Student: How does a small binder hold a site where exposed leucines, a methionine and aromatic rings lie among polar and charged side chains? The target is a chitobiase/beta-hexosaminidase C-terminal domain-containing protein from Bacillales, possibly just one domain of it.

Target: MEFANGLIGLMKVAYNSAKDHQPPSSKSTPGNGKYTGPVDVKIETSEPATIYYTLDGSRPTFQSTKIKLSGTREFAETLKIEKTTTINYFTVDAAGNIEKNFNPLGNGKNYNSVTLTIK

The starting 66-residue minibinder: DEFNPDNFSAEEMHKFGSLALIAFIEQNPNSKYVRRAKRILRALDEGYKKGLSGAELLEIFLRGAQ

Predicted structure:
């Protein structure tokens, strides 16, 4: 009862927030390309957000590896990429809005993707 | 705009149910319900992938919380 009622309340907050808030956006630096050595990939977000990502080419989900970013000017996380890797990722802000309105459990591919080819 | 999960589509129920569970886990990381919340999250994912309706996903969500 208590747990269930709490979850309904959180769902109501998420529903109402989605109507009134801009979803986060993010970008990776560097972008797609060929690189001769290990690359530190920086993912920046437009607001505090949680990044869910994969490194094995799979589609990201809520169960994927995550990084929670805080701070307004420190919305960046750095991943050290030492071999050819595709990073697939999406971001969720504190209000529950998902970048590009990506549905992690659907069949869409509107998540972010960056491929770094290391030679 | 009236919040009413009985009228949610499969996509809405999946999205907002998942967001509620994630928010719960983030706000209550030491709660005895965290493992259960994670299990419900997986069940919603599996049900959505199988094409369950919004009503069926809501039932999964509510049953898991009991």
């Amino acid at each position: 009862m208590e747990f269930a009622n709490g979850l309904i309340g959180l769902m109501k907050v998420a529903y109402n927030s989605a109507k009134d808030h801009q979803p986060p956006s993010s970008k990776s630096t560097p972008g797609n390309g060929k690189y001769t050595g290990p690359v530190d990939v920086k993912i920046e977000t437009s607001e505090p957000a949680t990044i869910y990502y994969t490194l094995d080419g799979s589609r990201p989900t809520f169960q994927s590896t995550k990084i929670k970013l805080s701070g307004t000017r420190e919305f960046a996380e750095t991943l050290k990429i030492e071999k050819t890797t595709t990073i697939n990722y999406f971001t969720v802000d504190a209000a529950g809005n998902i970048e590009k309105n990506f549905n992690p459990l659907g069949n869409g591919k509107n998540y972010n993707s960056v491929t770094l080819t290391i030679k | 705009d009236e919040f009413n999960p009985d009228n949610f589509s499969a996509e809405e129920m999946h999205k907002f149910g998942s967001l509620a569970l994630i928010a719960f886990i983030e706000q209550n990381p030491n709660s005895k319900y965290v493992r259960r919340a994670k299990r419900i999250l997986r069940a919603l994912d599996e049900g959505y992938k199988k094409g369950l309706s919004g009503a069926e996903l809501l039932e999964i969500f509510l049953r898991g919380a009991q």

Tutor: It has to cover greasy surface without stranding polar groups away from water. All structures and binding outcomes here are computed, not measured.

Student: The first step puts glutamine in place of the binder's Lys15, which has no steady contact, and asparagine in place of Tyr33, which rests on target Phe3. What happens?

Tutor: Predicted binding is about the same, so the parent sequence, our best design so far, stays. Gln15 hydrogen-bonds to the target's Gly96 backbone and meets Ile98, while Asn33 still touches target Phe3. Binder His14 loses target Leu105, perhaps offsetting any gain.

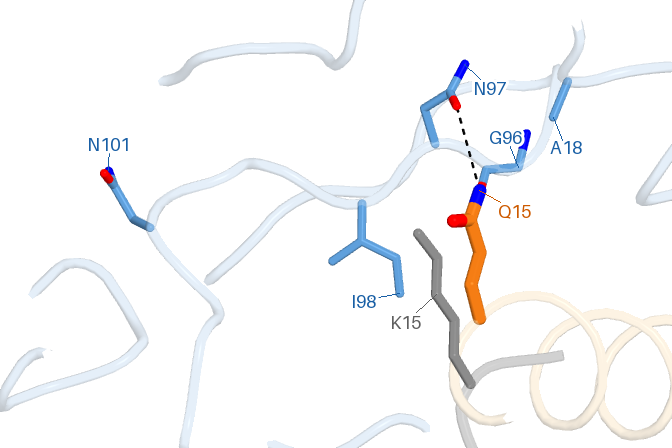
Glutamine in place of Lys15 near target Gly96 and Ile98, with the old side chain gray, the new one orange and the target blue. Only one of the repeated predictions is pictured each time, with dashes for its possible hydrogen bonds; only those that persist from model to model count as bonds in the text.

Student: What about methionine in place of Leu19, histidine in place of Leu44 and lysine in place of Ala65? Leu19 touches the target's Ala14, Phe62 and Gly96, Leu44 nothing steadily, and Ala65 the target's Phe3 and Ala4.

Tutor: This comes out behind in the prediction and is dropped. The binder shifts, Met19 trades target Phe62 for Asn97, and neither His44 nor Lys65 holds a contact. A long, charged lysine may fit poorly where alanine nestled, but the changes aren't separated.

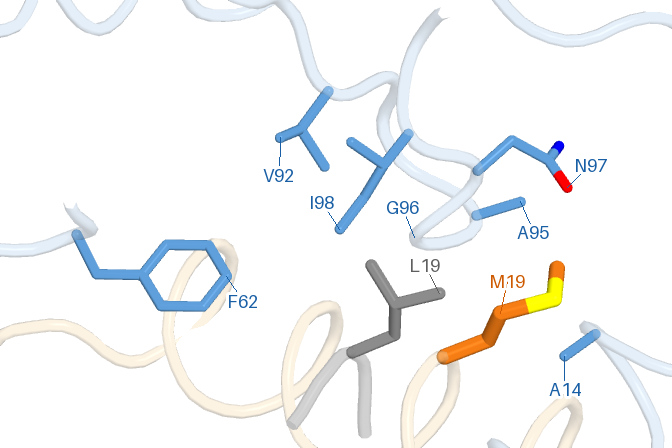
Methionine in place of Leu19, with target Ala14, Phe62, Gly96 and Asn97.

Student: And glutamine in place of the unengaged Lys15, alone?

Tutor: The prediction is level with the parent sequence, which stays. Gln15 reaches target Ile98 without the hydrogen bond. The binder gains target Thr61 and Gln63 but loses Leu105, apparently an even trade.

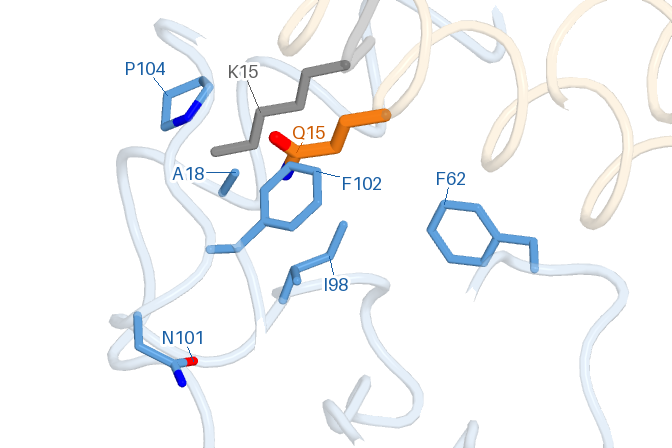
Glutamine in place of Lys15, with target Phe62 and Ile98.

Student: Then just asparagine in place of Tyr33, beside target Phe3?

Tutor: Predicted binding hardly moves, and the change isn't kept. Asn33 maintains the contact, suggesting that a ring is dispensable there.

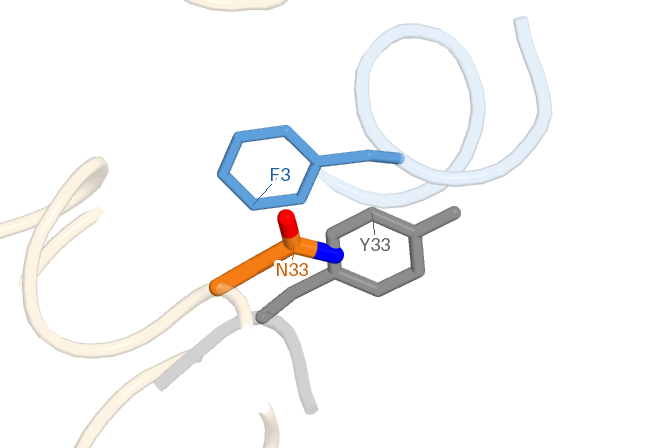
Asparagine in place of Tyr33, beside target Phe3.

Student: Binder Phe24 lies against the target's Phe3, Leu7 and Leu10. How does glutamine in place of Phe24 fare?

Tutor: It is predicted to destabilize the complex and is set aside. Gln24 keeps the target's Phe3 and Leu7 but loses Leu10. An amide probably covers this oily patch less well, and it costs more to pull out of water.

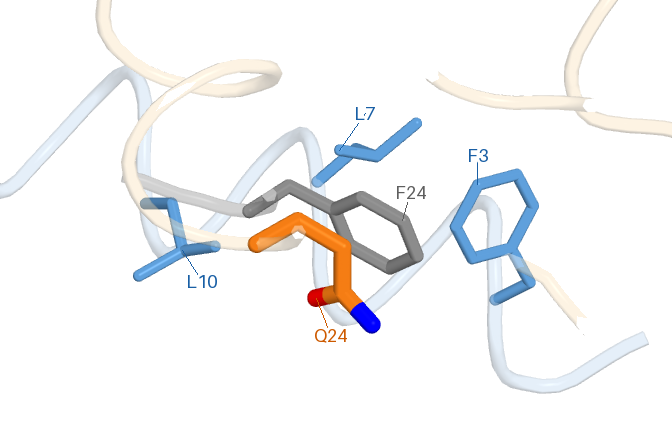
Glutamine in place of Phe24, with target Phe3, Leu7 and Leu10.

Student: Suppose we have glutamine in place of Glu11, methionine in place of Ala20 and lysine in place of Phe24. Glu11 grazes target Asn103, Ala20 sits on target Leu10 and Met11, and Phe24 covers that patch.

Tutor: Predicted binding is far weaker, so the parent sequence stands. No reliable pose emerges from which to read contacts. Crowding at position 20 and buried charge at 24 are plausible causes, though neither is isolated.

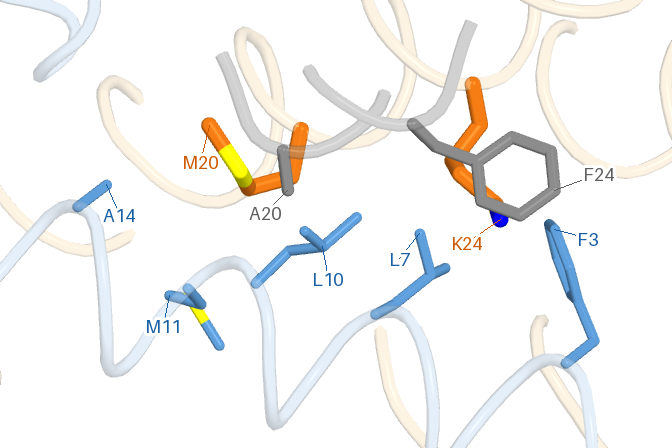
Methionine in place of Ala20 and lysine in place of Phe24, with target Phe3, Leu7, Leu10 and Met11.

Student: What of isoleucine in place of Tyr48, which leans on the target's Leu105 and Gly106?

Tutor: It roughly ties in the prediction and isn't adopted. Ile48 retains Leu105, while binder His14 and Lys15 pick up target Pro104 and Ile98, respectively. This edge of the site seems adaptable.

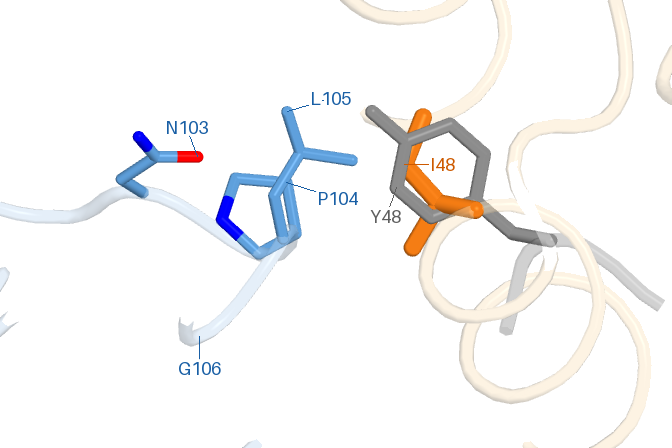
Isoleucine in place of Tyr48, with target Leu105 and Gly106.

Student: And glutamine in place of Tyr33, next to target Phe3, with arginine in place of that same Tyr48?

Tutor: Predicted binding is essentially unchanged, as is the parent sequence. Gln33 still meets target Phe3, and Arg48 has no lasting partner. Binder Glu26 gains target Tyr52 and Phe62, while Phe24 loses target Leu10. Neither tyrosine looks essential.

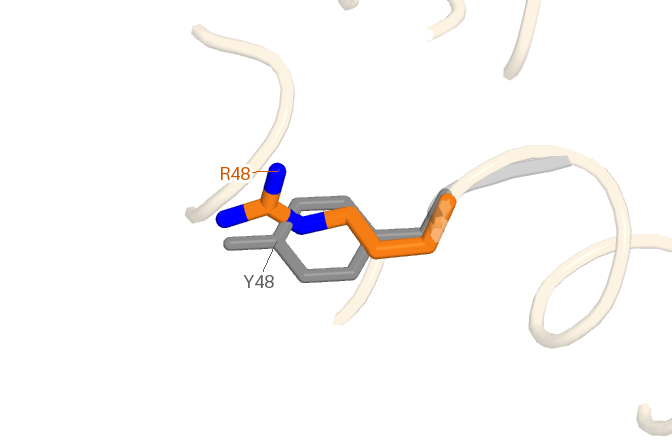
Arginine in place of Tyr48, with the old binder laid onto the new pose and no target residue close enough to draw.

Student: This step combines glutamine in place of Lys15, asparagine in place of Tyr33 and glutamine in place of Lys49. Lys15 is unengaged, Tyr33 touches target Phe3, and Lys49 only brushes target Leu105.

Tutor: It comes out far ahead in the prediction and becomes the parent sequence. Gln15 again bonds to the target's Gly96 backbone and meets Ile98, and Asn33 stays on target Phe3. Gln49 lies against target Arg59, binder Lys38 and Asp45 gain target Gln63 and Thr61, and the Leu105 contacts go.

Only Gln49 distinguishes this from the first step, so it makes the difference in this background. Removing a positive charge may ease the approach to Arg59.

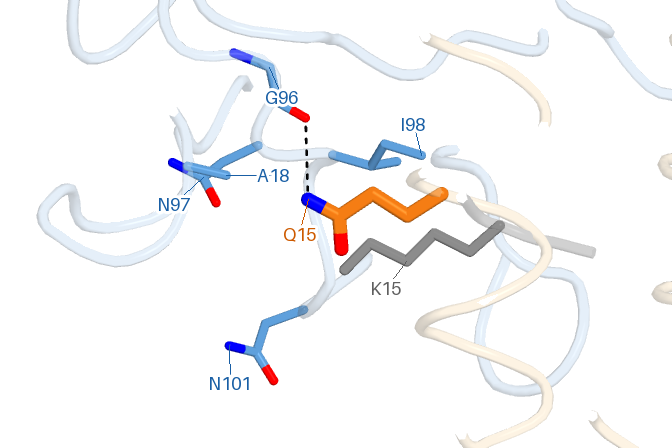
Glutamine in place of Lys15, with target Gly96, Asn97 and Ile98.

Student: From those contacts, what follows with arginine in place of Gln15, tyrosine in place of Asn33 and phenylalanine in place of Gln49?

Tutor: The design falls far behind in the prediction and is discarded. The pose moves, Arg15 only skims the target's Gly96 loop, Tyr33 touches target Phe3, and Phe49 has no steady partner. Losing both glutamines' contacts is a likely cause, though their shares are unknown.

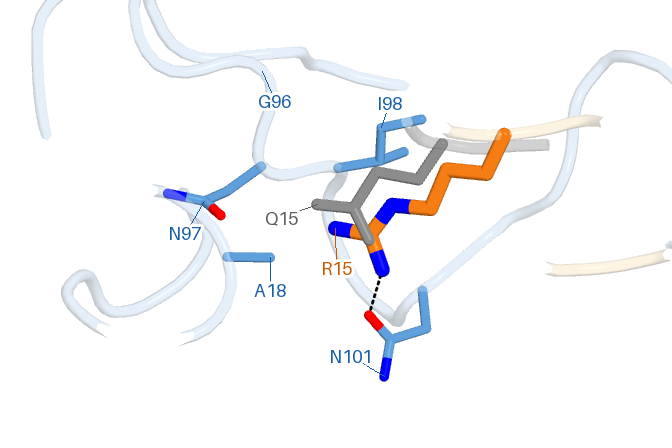
Arginine in place of Gln15, with target Gly96, Asn97 and Ile98.

Student: How about aspartate in place of Glu2, which scarcely reaches target Tyr15?

Tutor: Predicted binding holds steady, and Glu2 stays. Asp2 hydrogen-bonds to target Tyr15 and forms a salt bridge with target Lys19, and binder Asp1 pairs with target Lys12. Such pairs may add little when water competes for them.

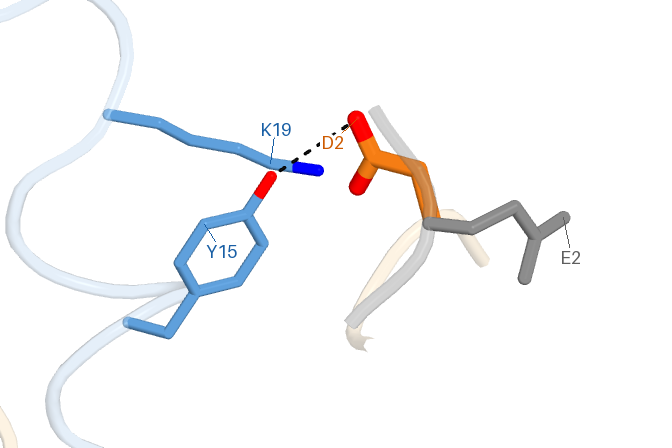
Aspartate in place of Glu2, with target Tyr15 and Lys19.

Student: And leucine in place of Phe61, which covers the target's Leu7 and Met11?

Tutor: The prediction shows no real difference, so Phe61 remains. Leu61 keeps only Leu7, and binder Phe24 slips off that residue. A smaller hydrophobic group apparently suffices.

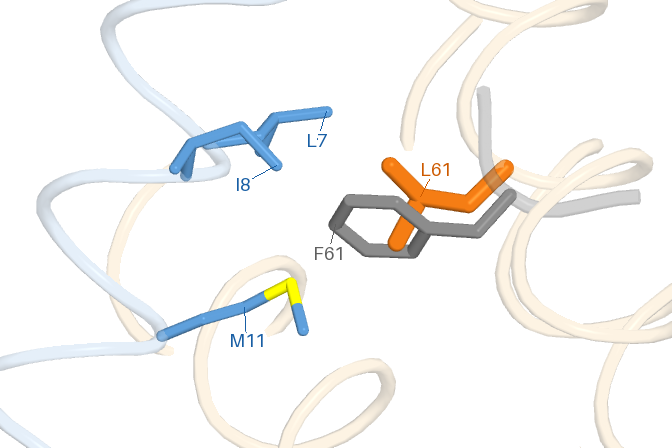
Leucine in place of Phe61, with target Leu7 and Met11.

Student: What does valine in place of Ile22, against target Phe62, do?

Tutor: It is predicted to stabilize the complex and joins the parent sequence. Val22 touches the same ring, so the contacts don't explain the gain. Perhaps the shorter side chain fits more easily.

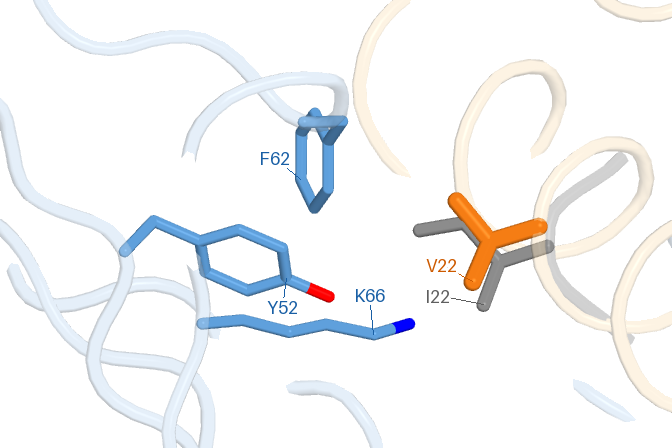
Valine in place of Ile22, with target Tyr52, Phe62 and Lys66.

Student: Now take tryptophan in place of Glu2 and threonine in place of Phe16. Glu2 currently has a backbone hydrogen bond with target Tyr15, and Phe16 spans the target's Met11, Ala14, Tyr15 and Ala18.

Tutor: Predicted binding is much weaker, and both are dropped. Trp2 lies on the target's Met11, Lys12 and Tyr15, but Thr16 reaches neither alanine, and binder Leu19 trades target Ala14 for Phe62. I suspect the missing ring leaves a gap, although tryptophan could also contribute.

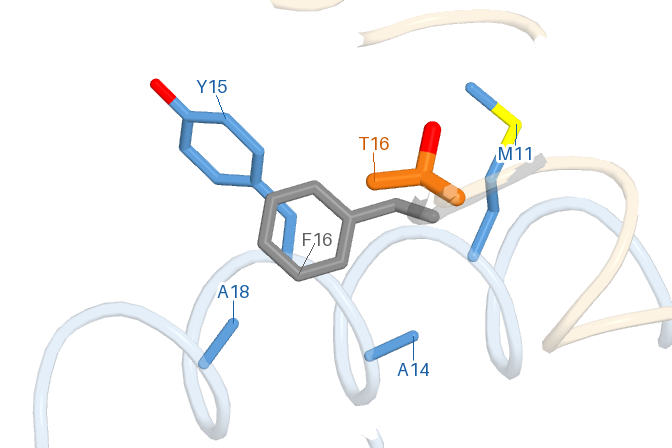
Threonine in place of Phe16, with target Met11, Ala14, Tyr15 and Ala18.

Student: What about alanine in place of Met13 and tyrosine in place of Asp45? Met13 touches target Met11, while Asp45 forms a salt bridge with target Arg59 and rests on Thr61.

Tutor: This lands far behind in the prediction, leaving the parent sequence intact. Ala13 loses contact, and binder Phe16 also leaves target Met11. Tyr45 keeps target Thr61 and bonds to the Pro60 backbone, but the salt bridge is gone. Either the lost packing or the lost charge pair could be responsible.

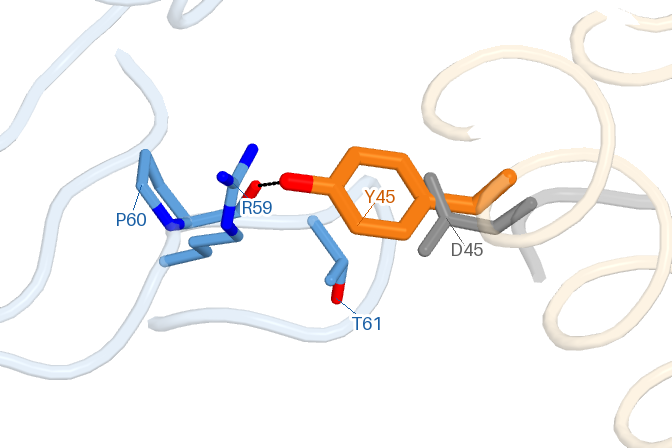
Tyrosine in place of Asp45, with target Arg59, Pro60 and Thr61.

Student: And serine in place of Asp1, now without a steady contact, plus phenylalanine in place of His14, which grazes target Phe62?

Tutor: Predicted binding is stronger, and both carry forward. Ser1 makes a backbone hydrogen bond with target Tyr15, and Phe14 settles against target Phe62 and Ile98. A nonpolar ring plausibly suits those neighbors better than histidine, but the credit can't be divided.

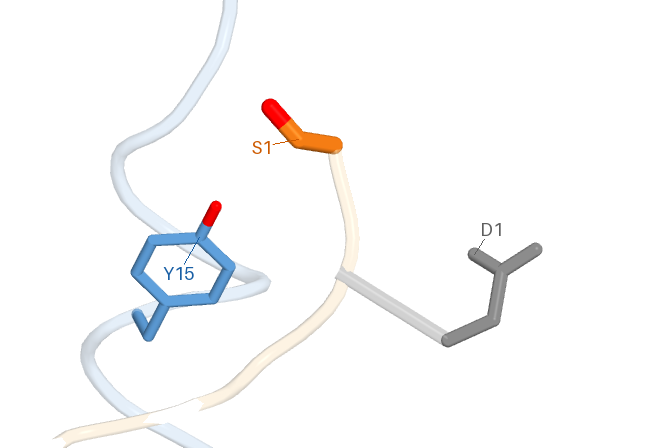
Serine in place of Asp1 near target Tyr15, with the old binder laid onto the new pose.

Student: Which design is best overall?

Tutor: That one, carrying Ser1, Phe14, Gln15, Val22, Asn33 and Gln49. It comes out far ahead of the start in the prediction, with a confidently modelled interface.

Its sequence: SEFNPDNFSAEEMFQFGSLALVAFIEQNPNSKNVRRAKRILRALDEGYQKGLSGAELLEIFLRGAQ

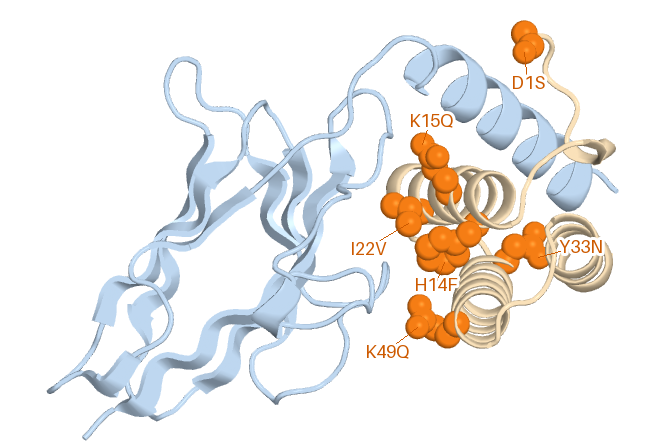
The final complex, with the target pale blue, the binder pale orange and side chains that differ from the start as orange spheres.

Student: So what does this target want from a binder?

Tutor: The predictions favor hydrophobic cover for the target helix running from Phe3 to Ala18. The binder supplies rings at 3, 8, 16 and 24, along with Met13, Leu19 and small alanines at 20 and 65. Only Phe24 has its value shown by a single change. Beside target Phe62, they favor a compact valine at binder position 22 and probably a ring at 14.

On the polar side, the favored design sets Gln15 against the target's Gly96 loop, with Asp45 and neutral Gln49 by target Arg59. Binder positions 33 and 48 look tolerant, and 61 accepts leucine. The predictions argue against polar groups at 24 and lysine at 49 and, less certainly, against shrinking 13 or 16, enlarging 20 or 65, or removing the acid at 45.